Residue swaps in an antibody Fv that binds a glutaredoxin domain-containing protein

The target is a glutaredoxin domain-containing protein from a Chloroflexota bacterium, and the binder is an antibody Fv, a heavy and a light variable domain.

Target sequence: MSKVLVYSTIDCGYSTKLMEELDSSGIDYEKINLSLYPKRWDEVTIHTDGQKISPVMINGDDVTIGYNGLGCVY

Starting antibody: VH: QVQLVQSGAEVKKPGASVKVSCRASGYTVAEYGMHWVRQAPGQGLEWMGWSDPKEDNTNYTQKFQGRVTLTTDTSINTAYMELSRLRPDDTAVYYCARNLEQSYDNLYMDPWGQGTLVTVSS VL: QSVLTQPPSASGSPGQSVTISCTGTSNDGVNLNYVSWYQHHPGKAPKLMIYEVSKRASGVPDRFSGSKSGNTASLTVSGLQAEDEADYYCNSLKKKDGLVFGGGTKLTVL

The structures and binding outcomes described here were all computed from predicted interfaces, and none has been measured. Binder residues carry the prefix H: (heavy chain) or L: (light chain), and every chain is numbered sequentially from its first residue as shown.

The first mutant combined two swaps in the starting antibody, H:Y104H and L:V30G. It was predicted to destabilize the complex, so the starting antibody remained the best design so far. H:Tyr104 sits in CDR-H3, where it packed against target residues Ile32, Tyr37 and Arg40 while its backbone paired with that of target Asn33. L:Val30, in CDR-L1, had no steady contact with the target. Neither new residue could be placed with confidence in the model, so the contacts do not show what went wrong. One possible reason is that histidine, smaller than tyrosine, covers less of the target's surface, but the two swaps came together and neither can be blamed alone.

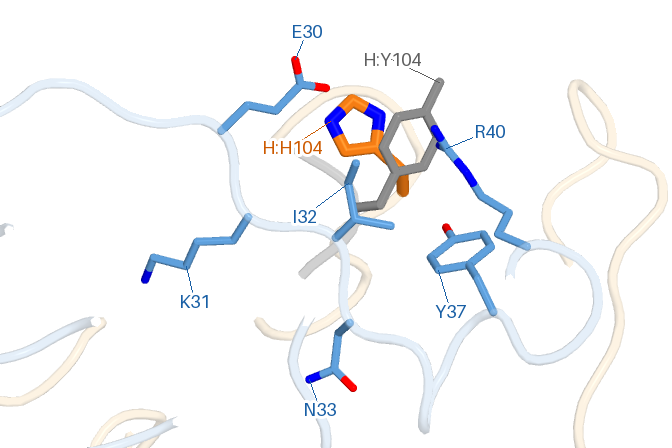
The swap H:Y104H, with the old side chain in gray, the new one in orange and target residues, including Ile32, Asn33, Tyr37 and Arg40, in blue. Throughout, dashed lines are the polar contacts of just the one model drawn; a bond that most other predictions lack is treated as absent in the text.

The second mutant carried H:N57Q in CDR-H2 and H:L107M in CDR-H3. It was predicted to stabilize the complex by a large margin, and both swaps were carried forward. H:Asn57 had packed against target Tyr37, and its side chain had hydrogen-bonded to the backbone of target Leu36. H:Gln57 kept the packing but lost that hydrogen bond. At position 107, leucine and methionine both packed against target Leu36. The larger changes were next door: H:Asp56 gained a salt bridge and a backbone hydrogen bond to target Lys39, and the backbone of H:Ser103 now bonded to target Tyr37. In exchange, H:Glu55 lost its salt bridge with target Arg40, H:Tyr104 its packing there, and H:Asn106 its hydrogen bond to Tyr37. The new pairing of opposite charges at Lys39 may account for part of the gain, though the shares of the two swaps cannot be separated.

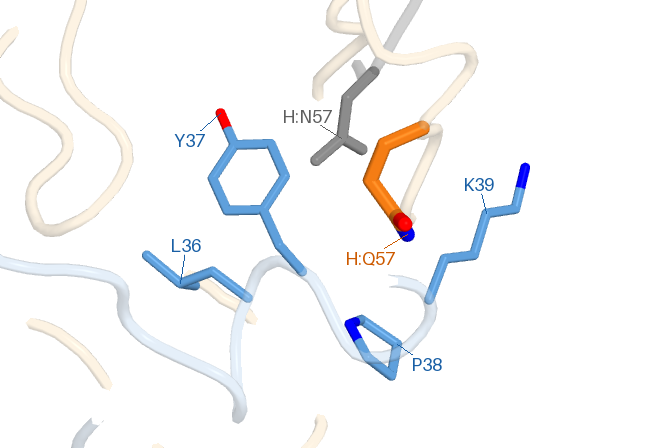
The swap H:N57Q beside target residues Leu36, Tyr37, Pro38 and Lys39.

Next came a single swap in CDR-L1, L:N33Y. This mutant was predicted to stabilize the complex further, and it became the best design so far. L:Asn33 had made only slight contact with target Thr16. L:Tyr33 packed against Thr16, Met19 and Glu20 on a target helix and formed hydrogen bonds with target Asp23, Tyr29 and Lys31. Nearby, L:Asn31 gained a hydrogen bond to Thr16, and L:Lys68, in the framework, gained a salt bridge with Glu20. The likely reason is that tyrosine offers both a broad aromatic ring and a polar hydroxyl, which suits a patch where greasy and polar target residues lie side by side.

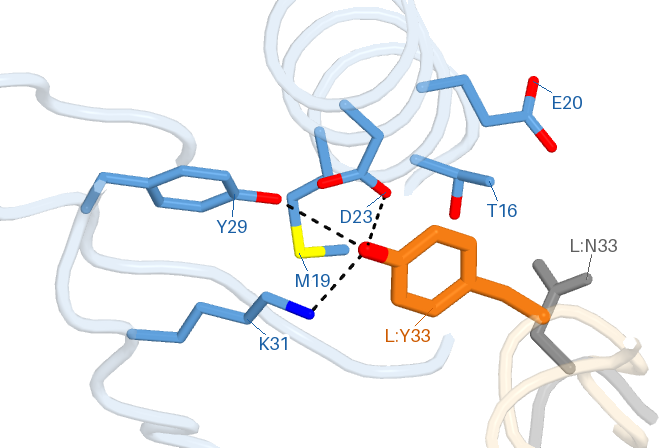
The swap L:N33Y beside target residues Thr16, Met19, Glu20, Asp23, Tyr29 and Lys31.

The following mutant had one swap in CDR-H3, H:S103G. Its predicted effect on the stability of the complex was close to nil, and the best design so far was kept. H:Ser103 had reached target Tyr37 through a backbone hydrogen bond, and H:Gly103 came only lightly near that residue. The serine side chain had no listed contact of its own, which probably explains why its removal mattered so little.

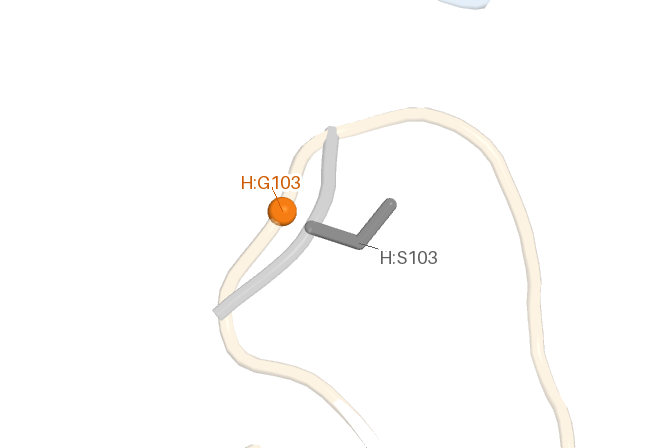
The swap H:S103G, where no target residue lies close enough to be drawn.

Two swaps were then made together, H:W50F in CDR-H2 and L:Y34P in CDR-L1. The mutant was predicted to destabilize the complex severely, and it was set aside. H:Trp50 had packed against target Tyr37, and L:Tyr34 had hydrogen-bonded to target Asn33. Neither replacement was placed confidently in the model. Proline has no hydroxyl with which to replace tyrosine's hydrogen bond, and phenylalanine is smaller than tryptophan, so either loss could have contributed. This mutant cannot divide the damage between them.

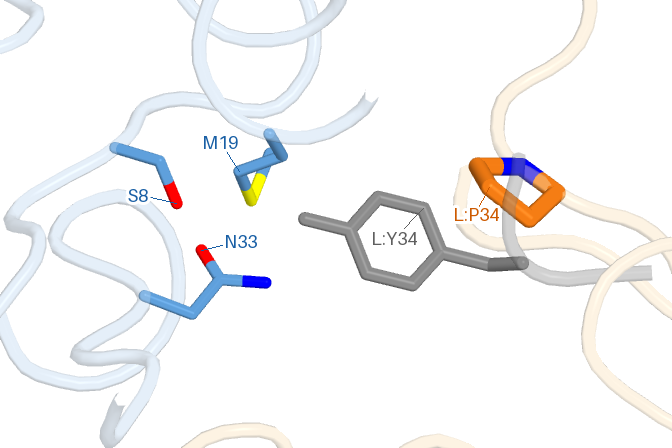
The swap L:Y34P beside target residues Ser8, Met19 and Asn33.

In CDR-L3, the swap L:L93F was tried alone. It was predicted to destabilize the complex strongly, and leucine stayed. L:Leu93 had packed against target Ile10 and Leu36, while L:Phe93 kept only Ile10. Contacts elsewhere shifted as well. H:Trp50 now packed against Leu36, H:Asn106 hydrogen-bonded to Tyr37 and L:Tyr34 packed against Ile10, but H:Asp105 lost its backbone hydrogen bond to Asn33 and H:Met107 lost Leu36. The bulkier phenylalanine ring may be too large for this spot, pushing its neighbors into a less favorable arrangement.

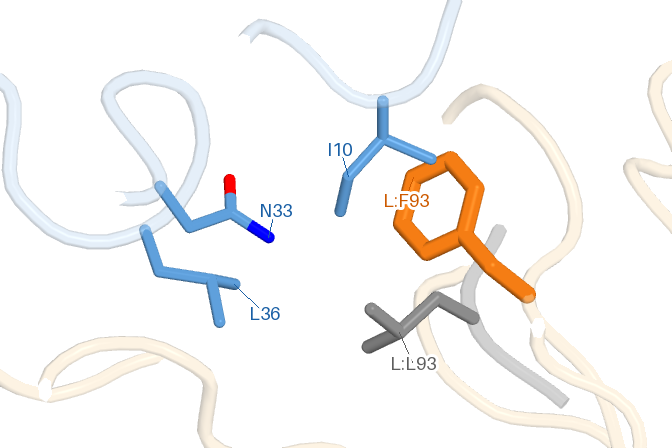
The swap L:L93F beside target residues Ile10, Asn33 and Leu36.

Another mutant paired L:Y33N with L:K94R. It was predicted to destabilize the complex, and neither swap was kept. The first returned position 33 to the asparagine of the starting antibody. The packing against Thr16, Met19 and Glu20 disappeared, as did the hydrogen bonds to Asp23, Tyr29 and Lys31, leaving only slight contact with Thr16. The neighboring bond from L:Asn31 to Thr16 and the salt bridge from L:Lys68 to Glu20 went too. At position 94 in CDR-L3, lysine and arginine alike only grazed target Ile10. The loss of tyrosine is the likelier cause, since the same exchange made alone in the other direction had been predicted to help.

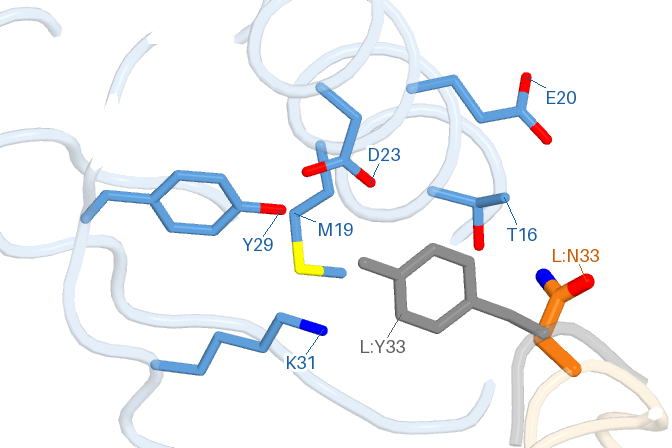
The swap L:Y33N beside target residues Thr16, Met19, Glu20, Asp23, Tyr29 and Lys31.

The swap L:G98L, also in CDR-L3, came next. The mutant was predicted to stabilize the complex, and it became the best design so far. L:Gly98 had no steady contact with the target, whereas L:Leu98 packed against target Leu36. There were costs: L:Leu93 no longer packed against Leu36, and L:Lys95 lost its salt bridge with target Asp11. A plausible reading is that a greasy side chain in place of none buried more of the greasy Leu36.

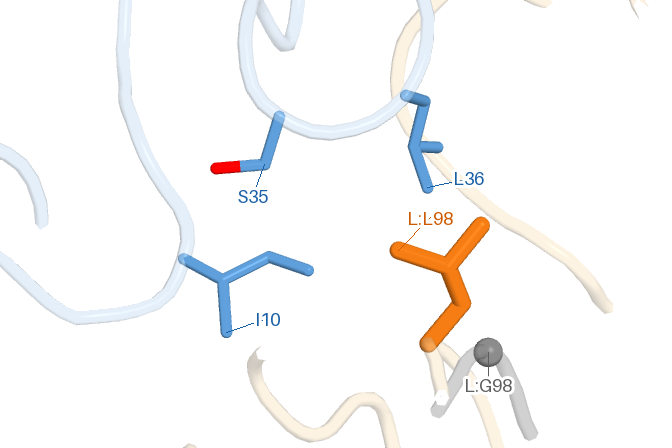
The swap L:G98L beside target residues Ile10, Ser35 and Leu36.

The next mutant joined H:Y104M to L:Y33E. It was predicted to destabilize the complex, and the best design so far stood unchanged. H:Met104 kept the packing against Ile32 and Tyr37 and the backbone pairing with Asn33, and it added contact with Arg40. L:Glu33 fared differently. It packed only against Thr16, lost every hydrogen bond the tyrosine had made, and placed its negative charge near that of target Glu20. Repulsion between like charges may therefore have added to the loss of the aromatic ring, although the pairing of swaps leaves the contribution of H:Met104 open.

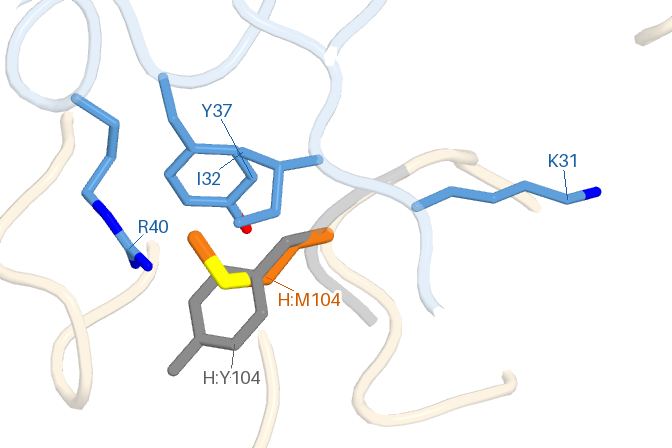
The swap H:Y104M beside target residues Lys31, Ile32, Tyr37 and Arg40.

A narrower test of CDR-L1 followed with L:Y34F, which removes little more than a hydroxyl group. It was predicted to destabilize the complex and was not carried forward. L:Tyr34 had hydrogen-bonded to target Asn33, but L:Phe34 touched Asn33 and Met19 only lightly. On the heavy chain, H:Asp105 lost its packing and backbone hydrogen bond at Asn33, and H:Ser103 lost its backbone bond to Tyr37. Phenylalanine keeps the aromatic ring but cannot form the side-chain hydrogen bond, which probably explains the setback.

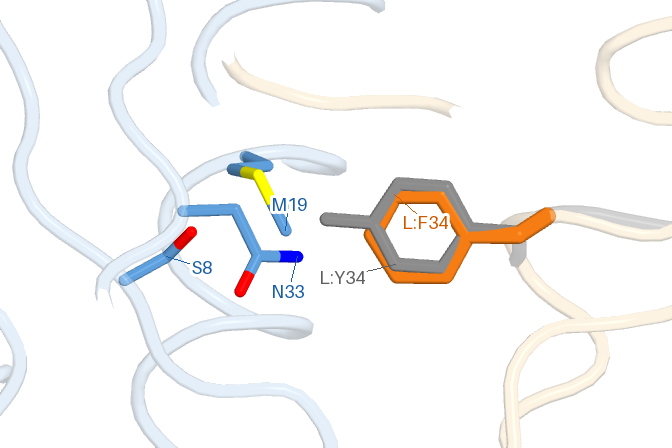
The swap L:Y34F beside target residues Ser8, Met19 and Asn33.

Position 93 was revisited with L:L93I. This mutant too was predicted to destabilize the complex, so leucine remained. Both side chains packed against Ile10. With isoleucine, L:Tyr33 also packed against Lys31 and L:Lys95 formed a salt bridge with Asp11, yet H:Asp105 lost its backbone hydrogen bond to Asn33. Leucine and isoleucine are equally greasy and equal in size, differing only in where they branch, so shape may matter here. The contacts alone do not settle it.

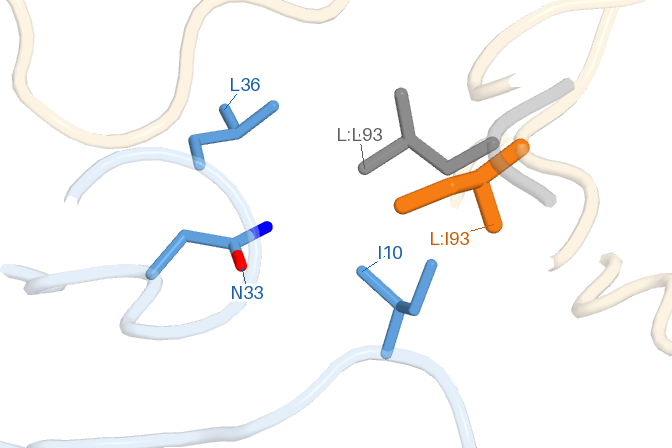
The swap L:L93I beside target residues Ile10, Asn33 and Leu36.

The swap L:K95N was made by itself in CDR-L3. The complex was predicted to be neither noticeably more nor less stable, and lysine was retained. L:Lys95 had packed against target Asp11; L:Asn95 did the same and added a hydrogen bond to it. The shorter, uncharged side chain gave up lysine's positive charge near the acidic Asp11, which may have offset the new bond.

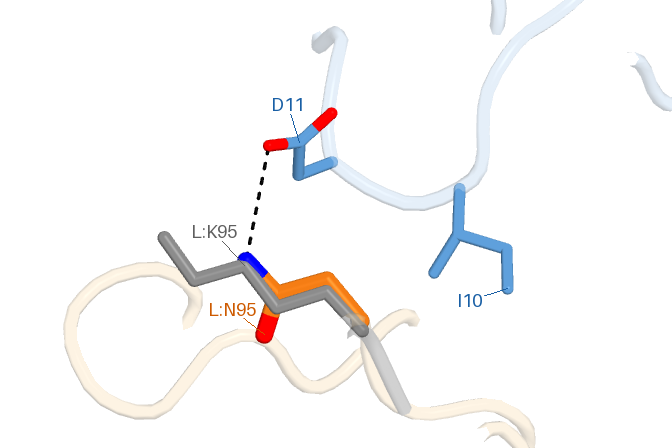
The swap L:K95N beside target residues Ile10 and Asp11.

A further mutant combined H:D52S in CDR-H2 with H:M107F in CDR-H3. Its predicted stability was about that of the best design so far, which was left as it was. H:Asp52 had hydrogen-bonded to Tyr37, and H:Ser52 made no steady contact. H:Phe107 packed against Leu36, just as methionine had. Around them, H:Gln57 exchanged its packing on Tyr37 for a side-chain hydrogen bond to the backbone of Leu36, and H:Ser103 lost its bond to Tyr37. Both methionine and phenylalanine are greasy enough to cover Leu36, which fits the small net change, but opposing effects of the two swaps could also have canceled.

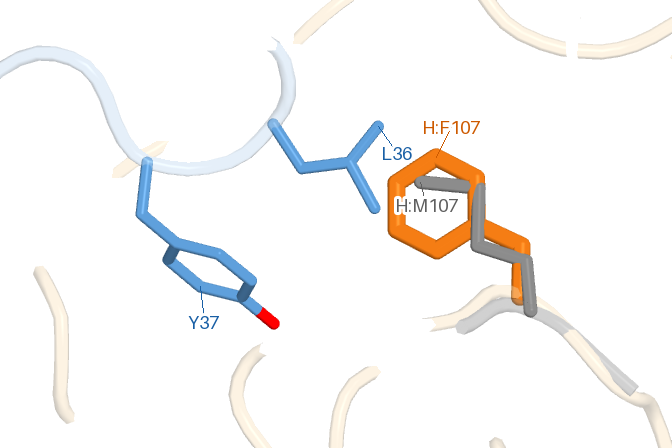
The swap H:M107F beside target residues Leu36 and Tyr37.

In the next mutant the only swap was H:N106L, in CDR-H3. It was predicted to destabilize the complex, and asparagine was kept. H:Asn106 had only brushed against Leu36, and H:Leu106 had no steady contact at all. The neighboring H:Asp105 exchanged its backbone hydrogen bond to Asn33 for a side-chain one, and H:Ser103 lost its backbone bond to Tyr37. A greasy side chain that finds no greasy partner gains little, but these modest changes do not fully explain the result.

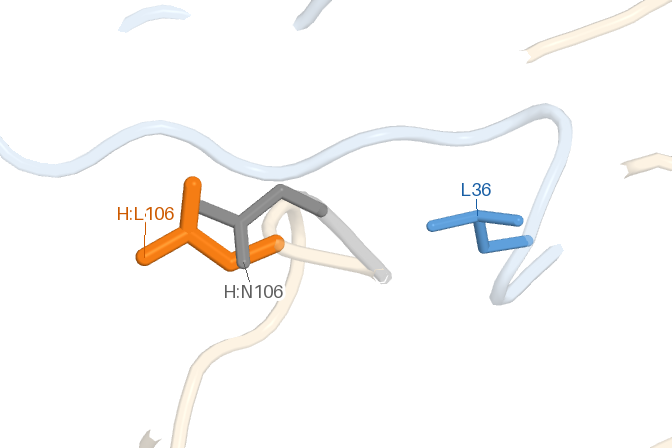
The swap H:N106L beside target residue Leu36.

The adjacent residue was changed in the mutant H:D105L. It was predicted to destabilize the complex by a wide margin, and aspartate stayed. H:Asp105 had formed a salt bridge with target Lys31, packed against Lys31 and Asn33, and bonded to Asn33 through its backbone. H:Leu105 kept only the packing against Lys31. The hydrogen bond from L:Tyr34 to Asn33 was lost as well. The probable reason is simple: leucine has no charge with which to answer that of the lysine.

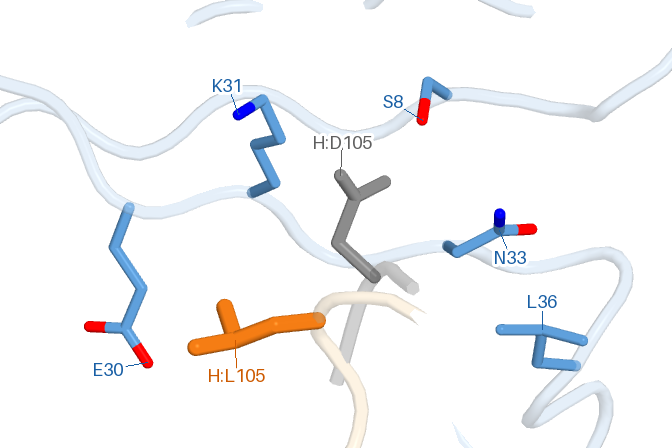
The swap H:D105L beside target residues Ser8, Glu30, Lys31, Asn33 and Leu36.

The swap H:Y104H then appeared on its own, in the best design so far. This time it was predicted to leave the stability of the complex almost unchanged, and tyrosine was retained. H:His104 packed against Ile32 and Tyr37 and kept the backbone pairing with Asn33, as tyrosine had; only the backbone bond from H:Ser103 to Tyr37 was lost. Histidine is also a flat aromatic residue, which may be why it could stand in.

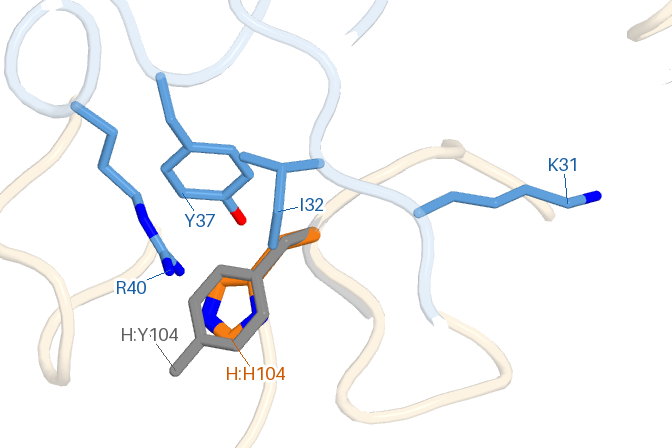
The swap H:Y104H in the later design, beside target residues Lys31, Ile32, Tyr37 and Arg40.

The best design overall was the one that carried H:N57Q, H:L107M, L:N33Y and L:G98L. It was predicted to form a far more stable complex than the starting antibody.

Final antibody: VH: QVQLVQSGAEVKKPGASVKVSCRASGYTVAEYGMHWVRQAPGQGLEWMGWSDPKEDQTNYTQKFQGRVTLTTDTSINTAYMELSRLRPDDTAVYYCARNLEQSYDNMYMDPWGQGTLVTVSS VL: QSVLTQPPSASGSPGQSVTISCTGTSNDGVNLYYVSWYQHHPGKAPKLMIYEVSKRASGVPDRFSGSKSGNTASLTVSGLQAEDEADYYCNSLKKKDLLVFGGGTKLTVL

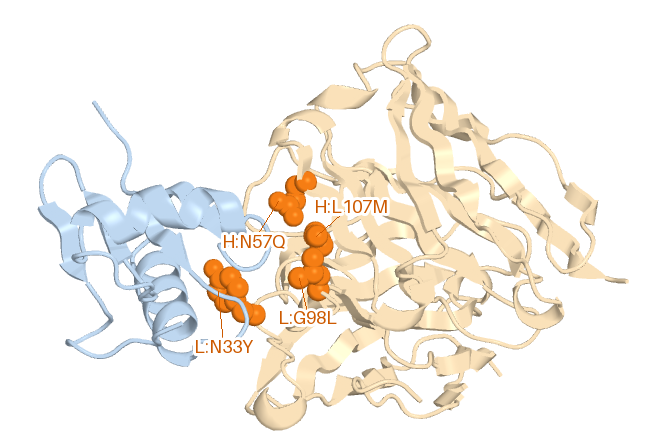
The whole final complex, with the target in pale blue, the binder in pale orange and the side chains that differ from the start as orange spheres.

Taken together, the predictions favor a binder that matches this target's mixed surface residue by residue. On the heavy chain, position 105 calls for an acidic side chain facing Lys31, and a greasy one there was predicted to be very costly. Position 106 favored asparagine over leucine. Position 107 needs a greasy side chain against Leu36: leucine, methionine and phenylalanine all made that contact, though each change there came with another swap. Glutamine at position 57 belonged to a pair with a large predicted benefit, but its own share is unknown. H:Asp56, facing Lys39, looks worth keeping, although it was never varied.

On the light chain, position 33 favors tyrosine, which covers Thr16, Met19 and Glu20 and bonds to the polar residues around them. Asparagine is too small to do this, and glutamate brings a negative charge close to Glu20. Position 34 also favors tyrosine, with its hydroxyl as well as its ring. Position 93 favors leucine over both phenylalanine and isoleucine, and position 98 favors leucine over glycine.

Other positions appear more forgiving. Glycine at H:103, asparagine at L:95 and, in the later design, histidine at H:104 were each predicted to change little. H:Trp50 is best left alone until it is tested by itself, because its only swap was made together with one at L:Tyr34. What the predictions advise against is removing the charge that faces Lys31, adding negative charge beside Glu20, and altering the size or shape of the leucine that rests on Ile10.